Side-chain replacements in an antibody Fv against a winged helix-turn-helix regulator

An arginine, the second of an adjacent pair on a β-strand, sat amid a site spanning strands, loops and a helix. The target was a winged helix-turn-helix transcriptional regulator from a candidate division KSB1 bacterium. All structures and binding outcomes here were computed, not measured.

Target: MTTIHKGSDFKAAVFKALAHPNRLRILAALRAGEKCNCELGPLLELEQSNLSRHLLTLAEAGLVSARREGVRLIYRVTDPSVFALIDRAGVMIKKAFAQRAELLEIL

Starting Fv: VH: QVQLVQSGAEVKKPGSSVKVSCKASGGTFSRDAISWVRQAPGQGLEWMGGIGTSSGATNYAQKFQGRVTITADESTSTAYMELSSLRSEDTAVYYCARENESTLLALDIWGQGTMVTVSS VL: DIQMTQSPSTLSASVGDRVTITCRASRDVLSRLAWYQQKPGKAPKLLIYLASRLQSGVPSRFSGSGSGTEFTLTISSLQPDDFATYYCQQNFDGGIYTFGGGTKVEIK

Computed backbone of the complex, before any changes:
């Protein structure tokens, strides 16, 4: 595998981890600080097994990490730079909707 | 580089207790948990329990519940494991290890081990 | 408790061989599995975390795969330094951590 091919695979893994509404909601919930899985489940209305699979997918991509407090796991965002990616996607979407809304007004 | 340095070897009589220390050197515990793992001669690894170093919250393997007490002193960056009512089958090397956040709680740094020998 | 079964318990191989060690969990642990290397008289050393992630400083001839209940550690080309006992360990959410029974790799 070439260096360029490996680099694209790493980037794709990050974007694949972000490509789920519930994983974006988990990251949003962690934006202001760490939370235990016991808080995240009720907050996001996610069953614990489903939550655990999403948290693992994010952790495998390096987007969240955890520390142990007895039987509880306390999750946090590993690198807040992920929010720049997510926020930029929002900017792109708003731009596209504004352009669409402008076109509809011409009608 | 963080290192975990454990207290020295101990020889104990059955029925007594042992307390092994584990000190972080070249850094602090930070937000990490410390696990205790033992290994009897010629045997595999056996997780005993762990402690969140900031909160003091513990979790113990059922086999050791009631006999093991794990503590931490954040000011000295030292964790302790005390095993009571010692028996000859408690003869083992006792390790402390750091549960690392970035590896999603894999044990990334291990102490050198403390041999505890229980004999009459 | 989640039980971890390693196989084989012992294997003999020559330098340059591809070596595969298997670990089976009694329940789904997702990818919450680590691999450790232990040489005689020494503390264990982390090799692989999250089933497939290589720890810093570990040679690239080591790799891990699997998820759920079945996992493998592979050494692509066995070296003399790889004589050791290898352990898998599950660290599934909120549970008791457990180790496999170990696999001793002997160099022919």
């Amino acid at each position: 595998m070439t260096t360029i091919h490996k680099g694209s695979d790493f980037k794709a893994a990050v974007f694949k981890a972000l490509a789920h509404p519930n994983r974006l909601r988990i990251l949003a919930a962690l934006r202001a600080g760490e939370k235990c899985n016991c808080e995240l489940g009720p907050l996001l209305e996610l069953e614990q097994s489903n939550l655990s699979r999403h948290l693992l997918t994010l952790a495998e991509a390096g987007l969240v990490s955890a520390r142990r407090e007895g039987v509880r796991l306390i999750y946090r965002v590993t690198d807040p730079s992920v929010f720049a990616l997510i926020d930029r996607a929002g900017v792109m979407i708003k731009k596209a909707f504004a352009q669409r809304a402008e076109l509809l007004e011409i009608l | 580089q963080v290192q975990l340095v454990q207290s020295g070897a101990e020889v104990k009589k059955p029925g007594s207790s042992v307390k092994v220390s584990c000190k972080a050197s070249g850094g602090t515990f930070s937000r990490d948990a410390i696990s205790w793992v033992r290994q009897a001669p010629g045997q595999g690894l056996e997780w005993m329990g762990g402690i969140g170093t900031s909160s003091g919250a513990t979790n113990y393997a059922q086999k050791f519940q009631g006999r093991v007490t794990i503590t931490a002193d954040e000011s000295t960056s030292t964790a302790y494991m005390e095993l009571s009512s010692l028996r000859s089958e408690d003869t083992a090397v006792y390790y402390c290890a750091r549960e690392n956040e970035s590896t999603l709680l894999a044990l990334d740094i291990w102490g050198q081990g403390t041999m505890v020998t229980v004999s009459s | 408790d989640i039980q971890m079964t390693q196989s084989p318990s012992t294997l003999s191989a020559s330098v340059g061989d591809r070596v595969t060690i298997t670990c089976r969990a009694s329940r789904d642990v997702l990818s919450r599995l680590a691999w450790y290397q232990q040489k005689p008289g020494k503390a264990p050393k982390l090799l692989i975390y999250l089933a497939s992630r290589l720890q810093s400083g570990v040679p690239s001839r080591f790799s891990g795969s699997g998820s759920g209940t079945e996992f493998t550690l592979t050494i692509s080309s066995l070296q003399p330094d790889d004589f050791a006992t290898y352990y898998c360990q599950q660290n599934f959410d909120g549970g008791i951590y457990t180790f496999g029974g170990g696999t001793k790799v002997e160099i022919k």

The prefixes H: and L: mark the antibody's heavy and light chains, each numbered sequentially; unprefixed residues belong to the target. Each replacement was made on the running best and compared with it.

Round 1. H:p.Glu101Lys reversed the charge of a CDR-H3 residue that lay against Ala66 and Arg67 and formed a salt bridge with Arg76. The variant ranked worse and was dropped. It had no reliable placement on the target, probably because lysine gave up the bridge and brought positive charge toward two arginines.

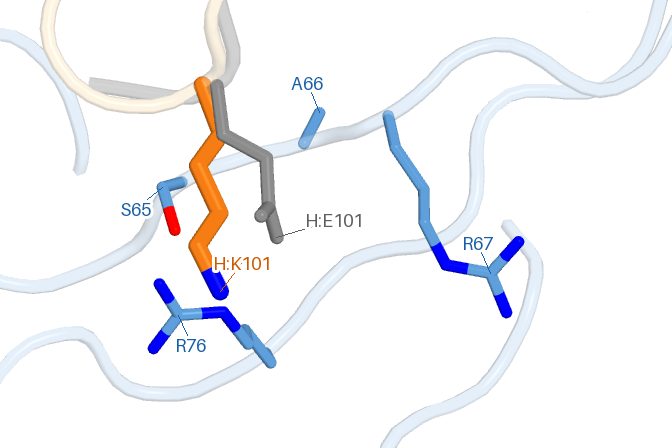
H:p.Glu101Lys, overlaid on the earlier pose near Ala66, Arg67 and Arg76, with the old side chain gray, the new one orange and target residues blue. Throughout, dashed lines are the polar contacts of just the one model drawn; the description keeps to bonds found in a majority of the models.

Round 2. H:p.Leu105Trp enlarged a CDR-H3 side chain resting on Arg67 and Arg68. The calculation disfavored it, and leucine stayed. The complex could not be modelled with confidence; the indole may have been too bulky for the space beside the strand.

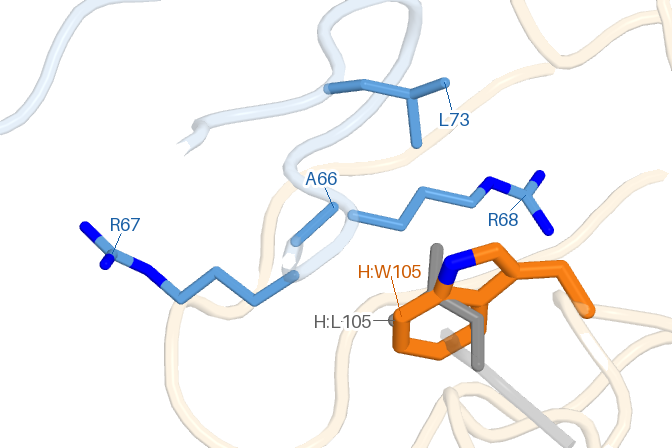
H:p.Leu105Trp with Ala66, Arg67, Arg68 and Leu73.

Round 3. In CDR-L1, L:p.Leu30Tyr replaced a leucine packed against the helix at Ser52, Arg53 and Leu56. This was predicted to diminish binding and was not kept. No dependable pose emerged, perhaps because a long, rigid ring fitted the helix surface less well than leucine.

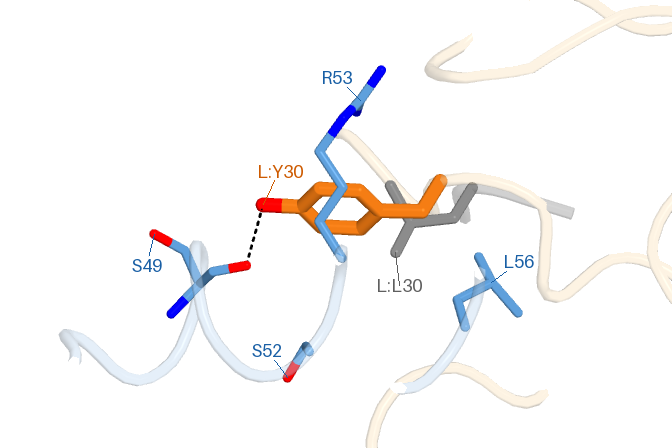
L:p.Leu30Tyr with Ser52, Arg53 and Leu56.

Round 4. L:p.Arg53Phe removed a CDR-L2 arginine that hydrogen-bonded to the backbone of Glu60. The variant ranked better and became the running best. The phenyl ring lay against Glu60, while H:Leu104 lost contact with Ser65. Nonpolar packing may have been worth more here than a hydrogen bond from a flexible side chain.

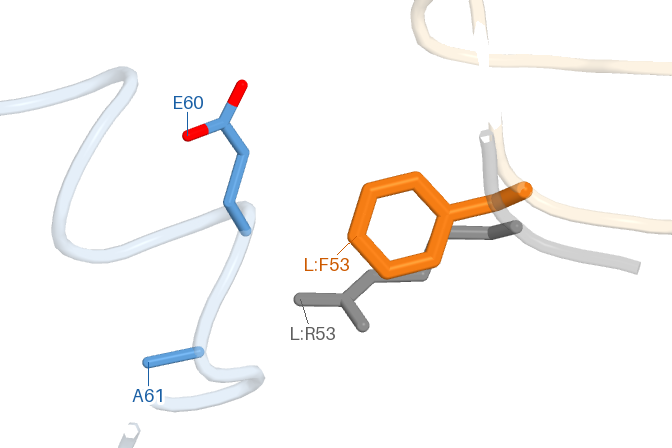
L:p.Arg53Phe with Glu60 and Ala61.

Round 5. L:p.Tyr97His shrank a CDR-L3 ring that packed against Arg68. The replacement was disfavored by the calculation and set aside. Histidine only grazed Arg68, suggesting that tyrosine's longer reach and electron-rich ring better suited the arginine.

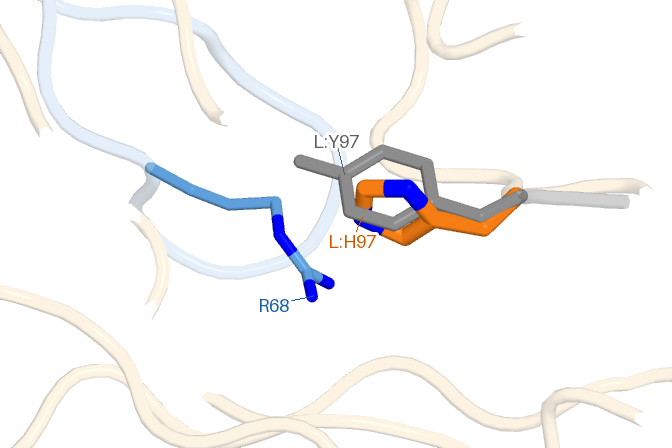
L:p.Tyr97His with Arg68.

Round 6. H:p.Arg31Gln neutralized a CDR-H1 residue that formed a salt bridge with Glu34 but also lay near the like charge of Arg67. The variant ranked far worse and was discarded. Its position on the target was uncertain. The bridge to Glu34 presumably outweighed any repulsion from Arg67.

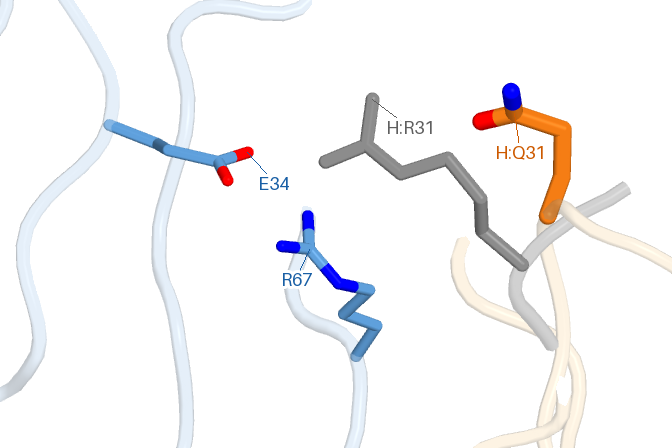
H:p.Arg31Gln with Glu34 and Arg67.

Round 7. H:p.Asn59Arg lengthened a CDR-H2 residue that sat against the loop at Gly70 and Val71. Predicted binding diminished sharply, so asparagine remained. No convincing complex was obtained. Arginine may have crowded the loop while adding positive charge near Arg68.

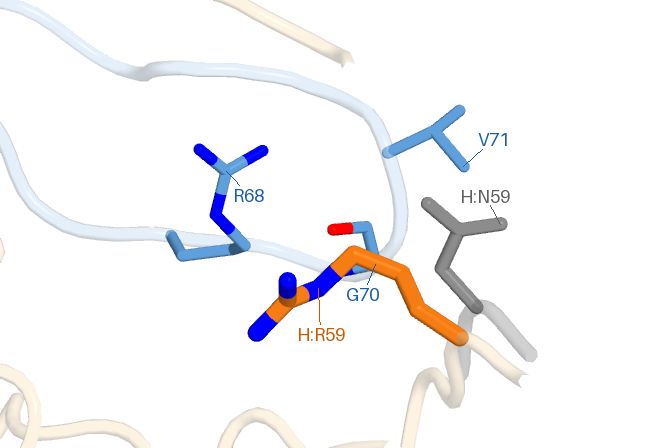
H:p.Asn59Arg with Arg68, Gly70 and Val71.

Round 8. H:p.Leu105Trp was tried again, now alongside L:Phe53, with the leucine still resting on Arg67 and Arg68. It ranked far worse than the running best and was dropped. The pose was again unreliable, consistent with too little room for tryptophan in either background.

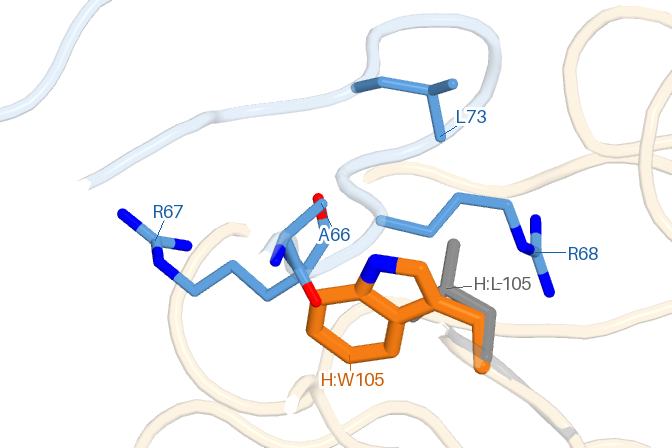
H:p.Leu105Trp, overlaid on the earlier pose near Ala66, Arg67, Arg68 and Leu73.

Round 9. H:p.Leu104Phe put a ring in place of the CDR-H3 leucine that touched Ala59 and Ala66. The calculation disfavored the change, and leucine was retained. Phenylalanine kept those contacts and reached Ser65 and Tyr75; H:Leu105 also met Ala66, and L:Ser31 gained a hydrogen bond to Glu60. These added contacts did not explain the lower rank.

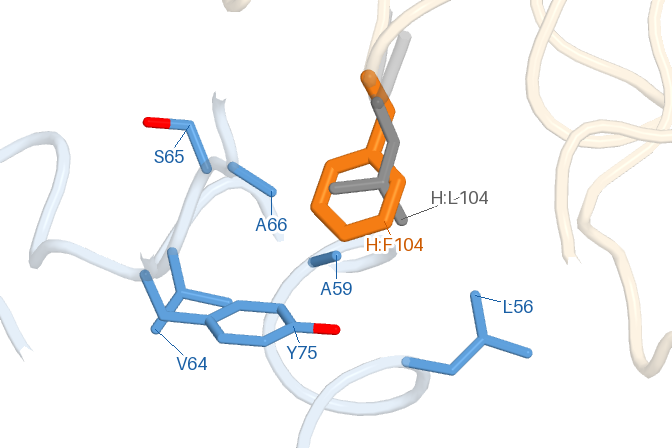
H:p.Leu104Phe with Ala59, Ser65, Ala66 and Tyr75.

Round 10. H:p.Glu101Asp shortened the acid that, in the running best, hydrogen-bonded to Ser65, packed along Ser65 to Arg67 and paired with Arg76. The variant ranked worse and was not carried forward. Aspartate kept the salt bridge and made a backbone-to-backbone hydrogen bond with Ala66, but lost the Ser65 hydrogen bond and the Arg67 contact. H:Leu105 also left Arg68, and L:Asp28 lost its salt bridge with the target's Arg53. Taken with round 1, this suggested that both charge and length mattered.

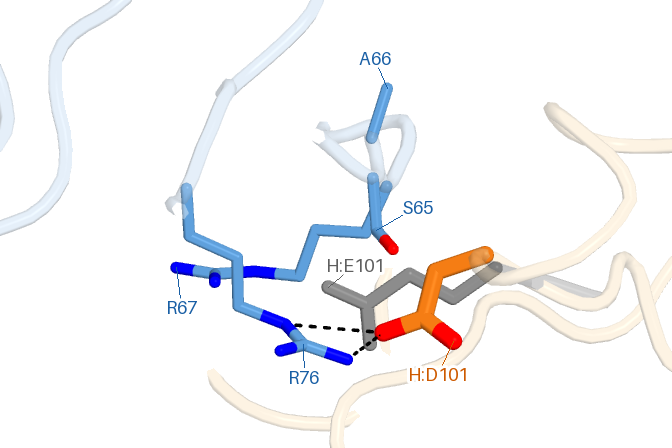
H:p.Glu101Asp with Ser65, Ala66, Arg67 and Arg76.

Round 11. L:p.Tyr97Arg exchanged the ring lying against Arg68 for a positively charged side chain. This was predicted to diminish binding greatly, and tyrosine stayed. The Fv could not be placed with confidence. Like histidine, arginine probably failed to reproduce the tyrosine's packing, and it may also have repelled Arg68.

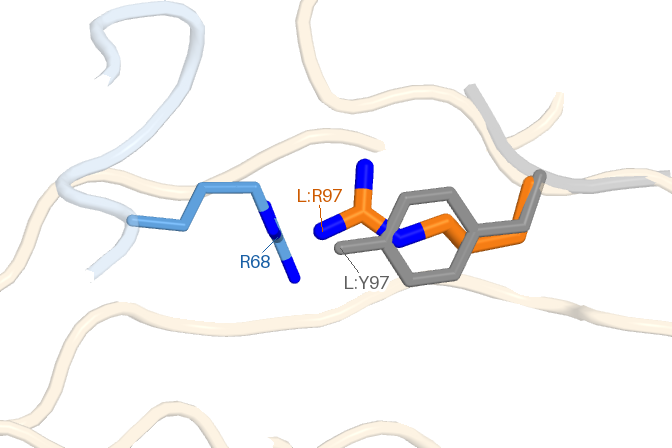
L:p.Tyr97Arg, overlaid on the earlier pose near Arg68.

Round 12. H:p.Glu99Asp trimmed a methylene from the CDR-H3 acid that formed a salt bridge with Arg68. The calculation strongly disfavored it, leaving the running best unchanged. No trustworthy pose resulted. Because the charge was preserved, the likely cause was a carboxylate that fell short of the arginine.

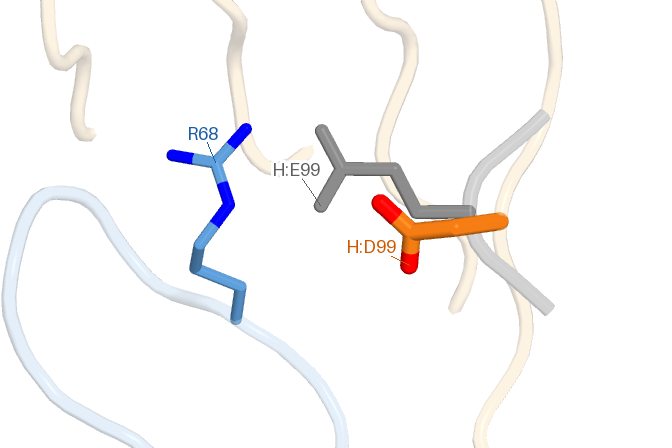
H:p.Glu99Asp, overlaid on the earlier pose near Arg68.

Round 13. H:p.Leu105Gln substituted a polar side chain of similar size for the leucine on Arg67 and Arg68. It was predicted to boost binding and joined L:Phe53 in the running best. Glutamine hydrogen-bonded to the backbone of Ala66 in place of the leucine's packing, and H:Leu104 regained Ser65. A slim amide could plausibly satisfy the strand's backbone in a space too tight for tryptophan.

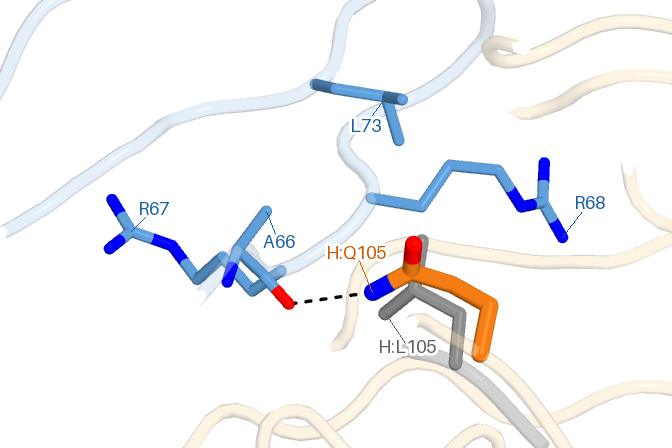
H:p.Leu105Gln with Ala66, Arg67 and Arg68.

Round 14. In CDR-H2, H:p.Ser54Phe removed a hydroxyl that hydrogen-bonded to Glu69. The variant ranked about level with the running best and was not adopted. The ring merely brushed Arg67 and Glu69, but the backbone of H:Ser55 gained a hydrogen bond to Glu69, and H:Gln105 packed against Arg68. These gains may have offset the lost bond.

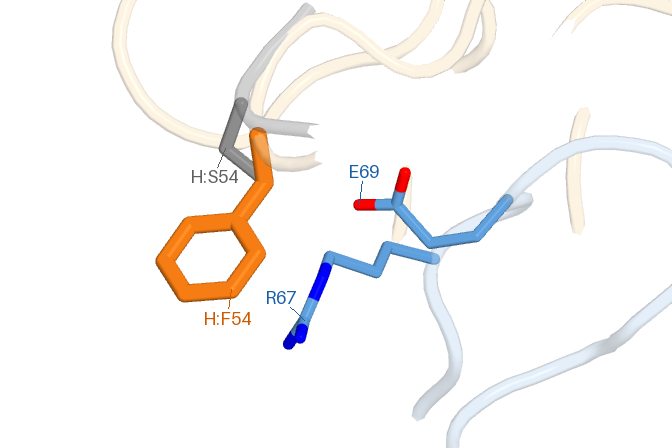
H:p.Ser54Phe with Arg67 and Glu69.

Round 15. L:p.Ser31Arg extended a CDR-L1 residue that had only marginal contact with Leu56 and Glu60 in the running best. The calculation favored the replacement, and it was kept. Arginine lay along Leu56 and formed a salt bridge with Glu60, while H:Gln105 came against Arg68. Its long aliphatic stem and charged tip appeared to match the neighboring nonpolar and acidic residues of the helix.

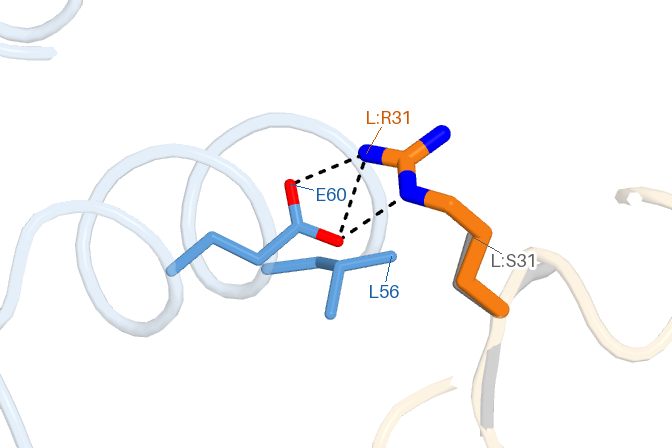
L:p.Ser31Arg with Leu56 and Glu60.

The best design overall carried H:p.Leu105Gln/L:p.Ser31Arg/L:p.Arg53Phe. It ranked far better than the starting Fv, and its interface was predicted with confidence.

Final Fv: VH: QVQLVQSGAEVKKPGSSVKVSCKASGGTFSRDAISWVRQAPGQGLEWMGGIGTSSGATNYAQKFQGRVTITADESTSTAYMELSSLRSEDTAVYYCARENESTLQALDIWGQGTMVTVSS VL: DIQMTQSPSTLSASVGDRVTITCRASRDVLRRLAWYQQKPGKAPKLLIYLASFLQSGVPSRFSGSGSGTEFTLTISSLQPDDFATYYCQQNFDGGIYTFGGGTKVEIK

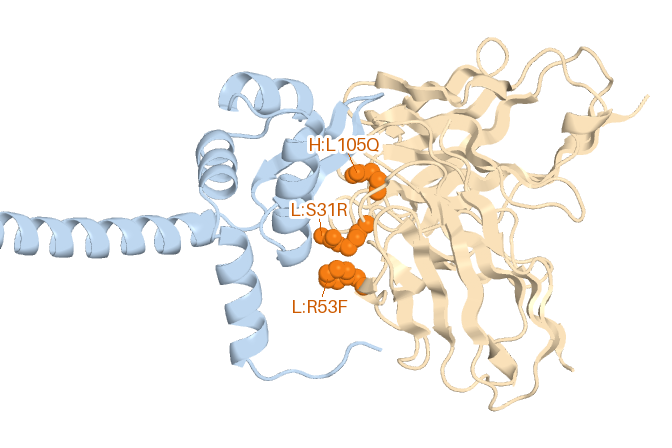
The final complex, with the target pale blue, the Fv pale orange and the side chains that differ from the start as orange spheres.

On the target's strands, the predictions favored surrounding Arg68 with a full-length acid at H:Glu99 and an aromatic ring at L:Tyr97. They also favored glutamate at H:101 for Ser65 and Arg76, a slim hydrogen-bonding side chain at H:105 for the Ala66 backbone, and leucine over phenylalanine at H:104. In the loops, Glu34 was best matched by the positive charge of H:Arg31, and Gly70 and Val71 by the compact H:Asn59, whereas H:54 tolerated either serine or phenylalanine. On the helix, the preferred partners were L:Leu30 for packing, L:Arg31 for Leu56 and Glu60, and L:Phe53 against Glu60. L:Asp28 and L:Asp93 made polar contacts with Arg53 and Ser52, respectively, but were never varied.

The calculations argued against shortening the acids at H:99 and H:101, neutralizing H:31, shrinking the ring at L:97, placing positive charge at H:59, H:101 or L:97, and introducing large rings at L:30, H:104 or H:105.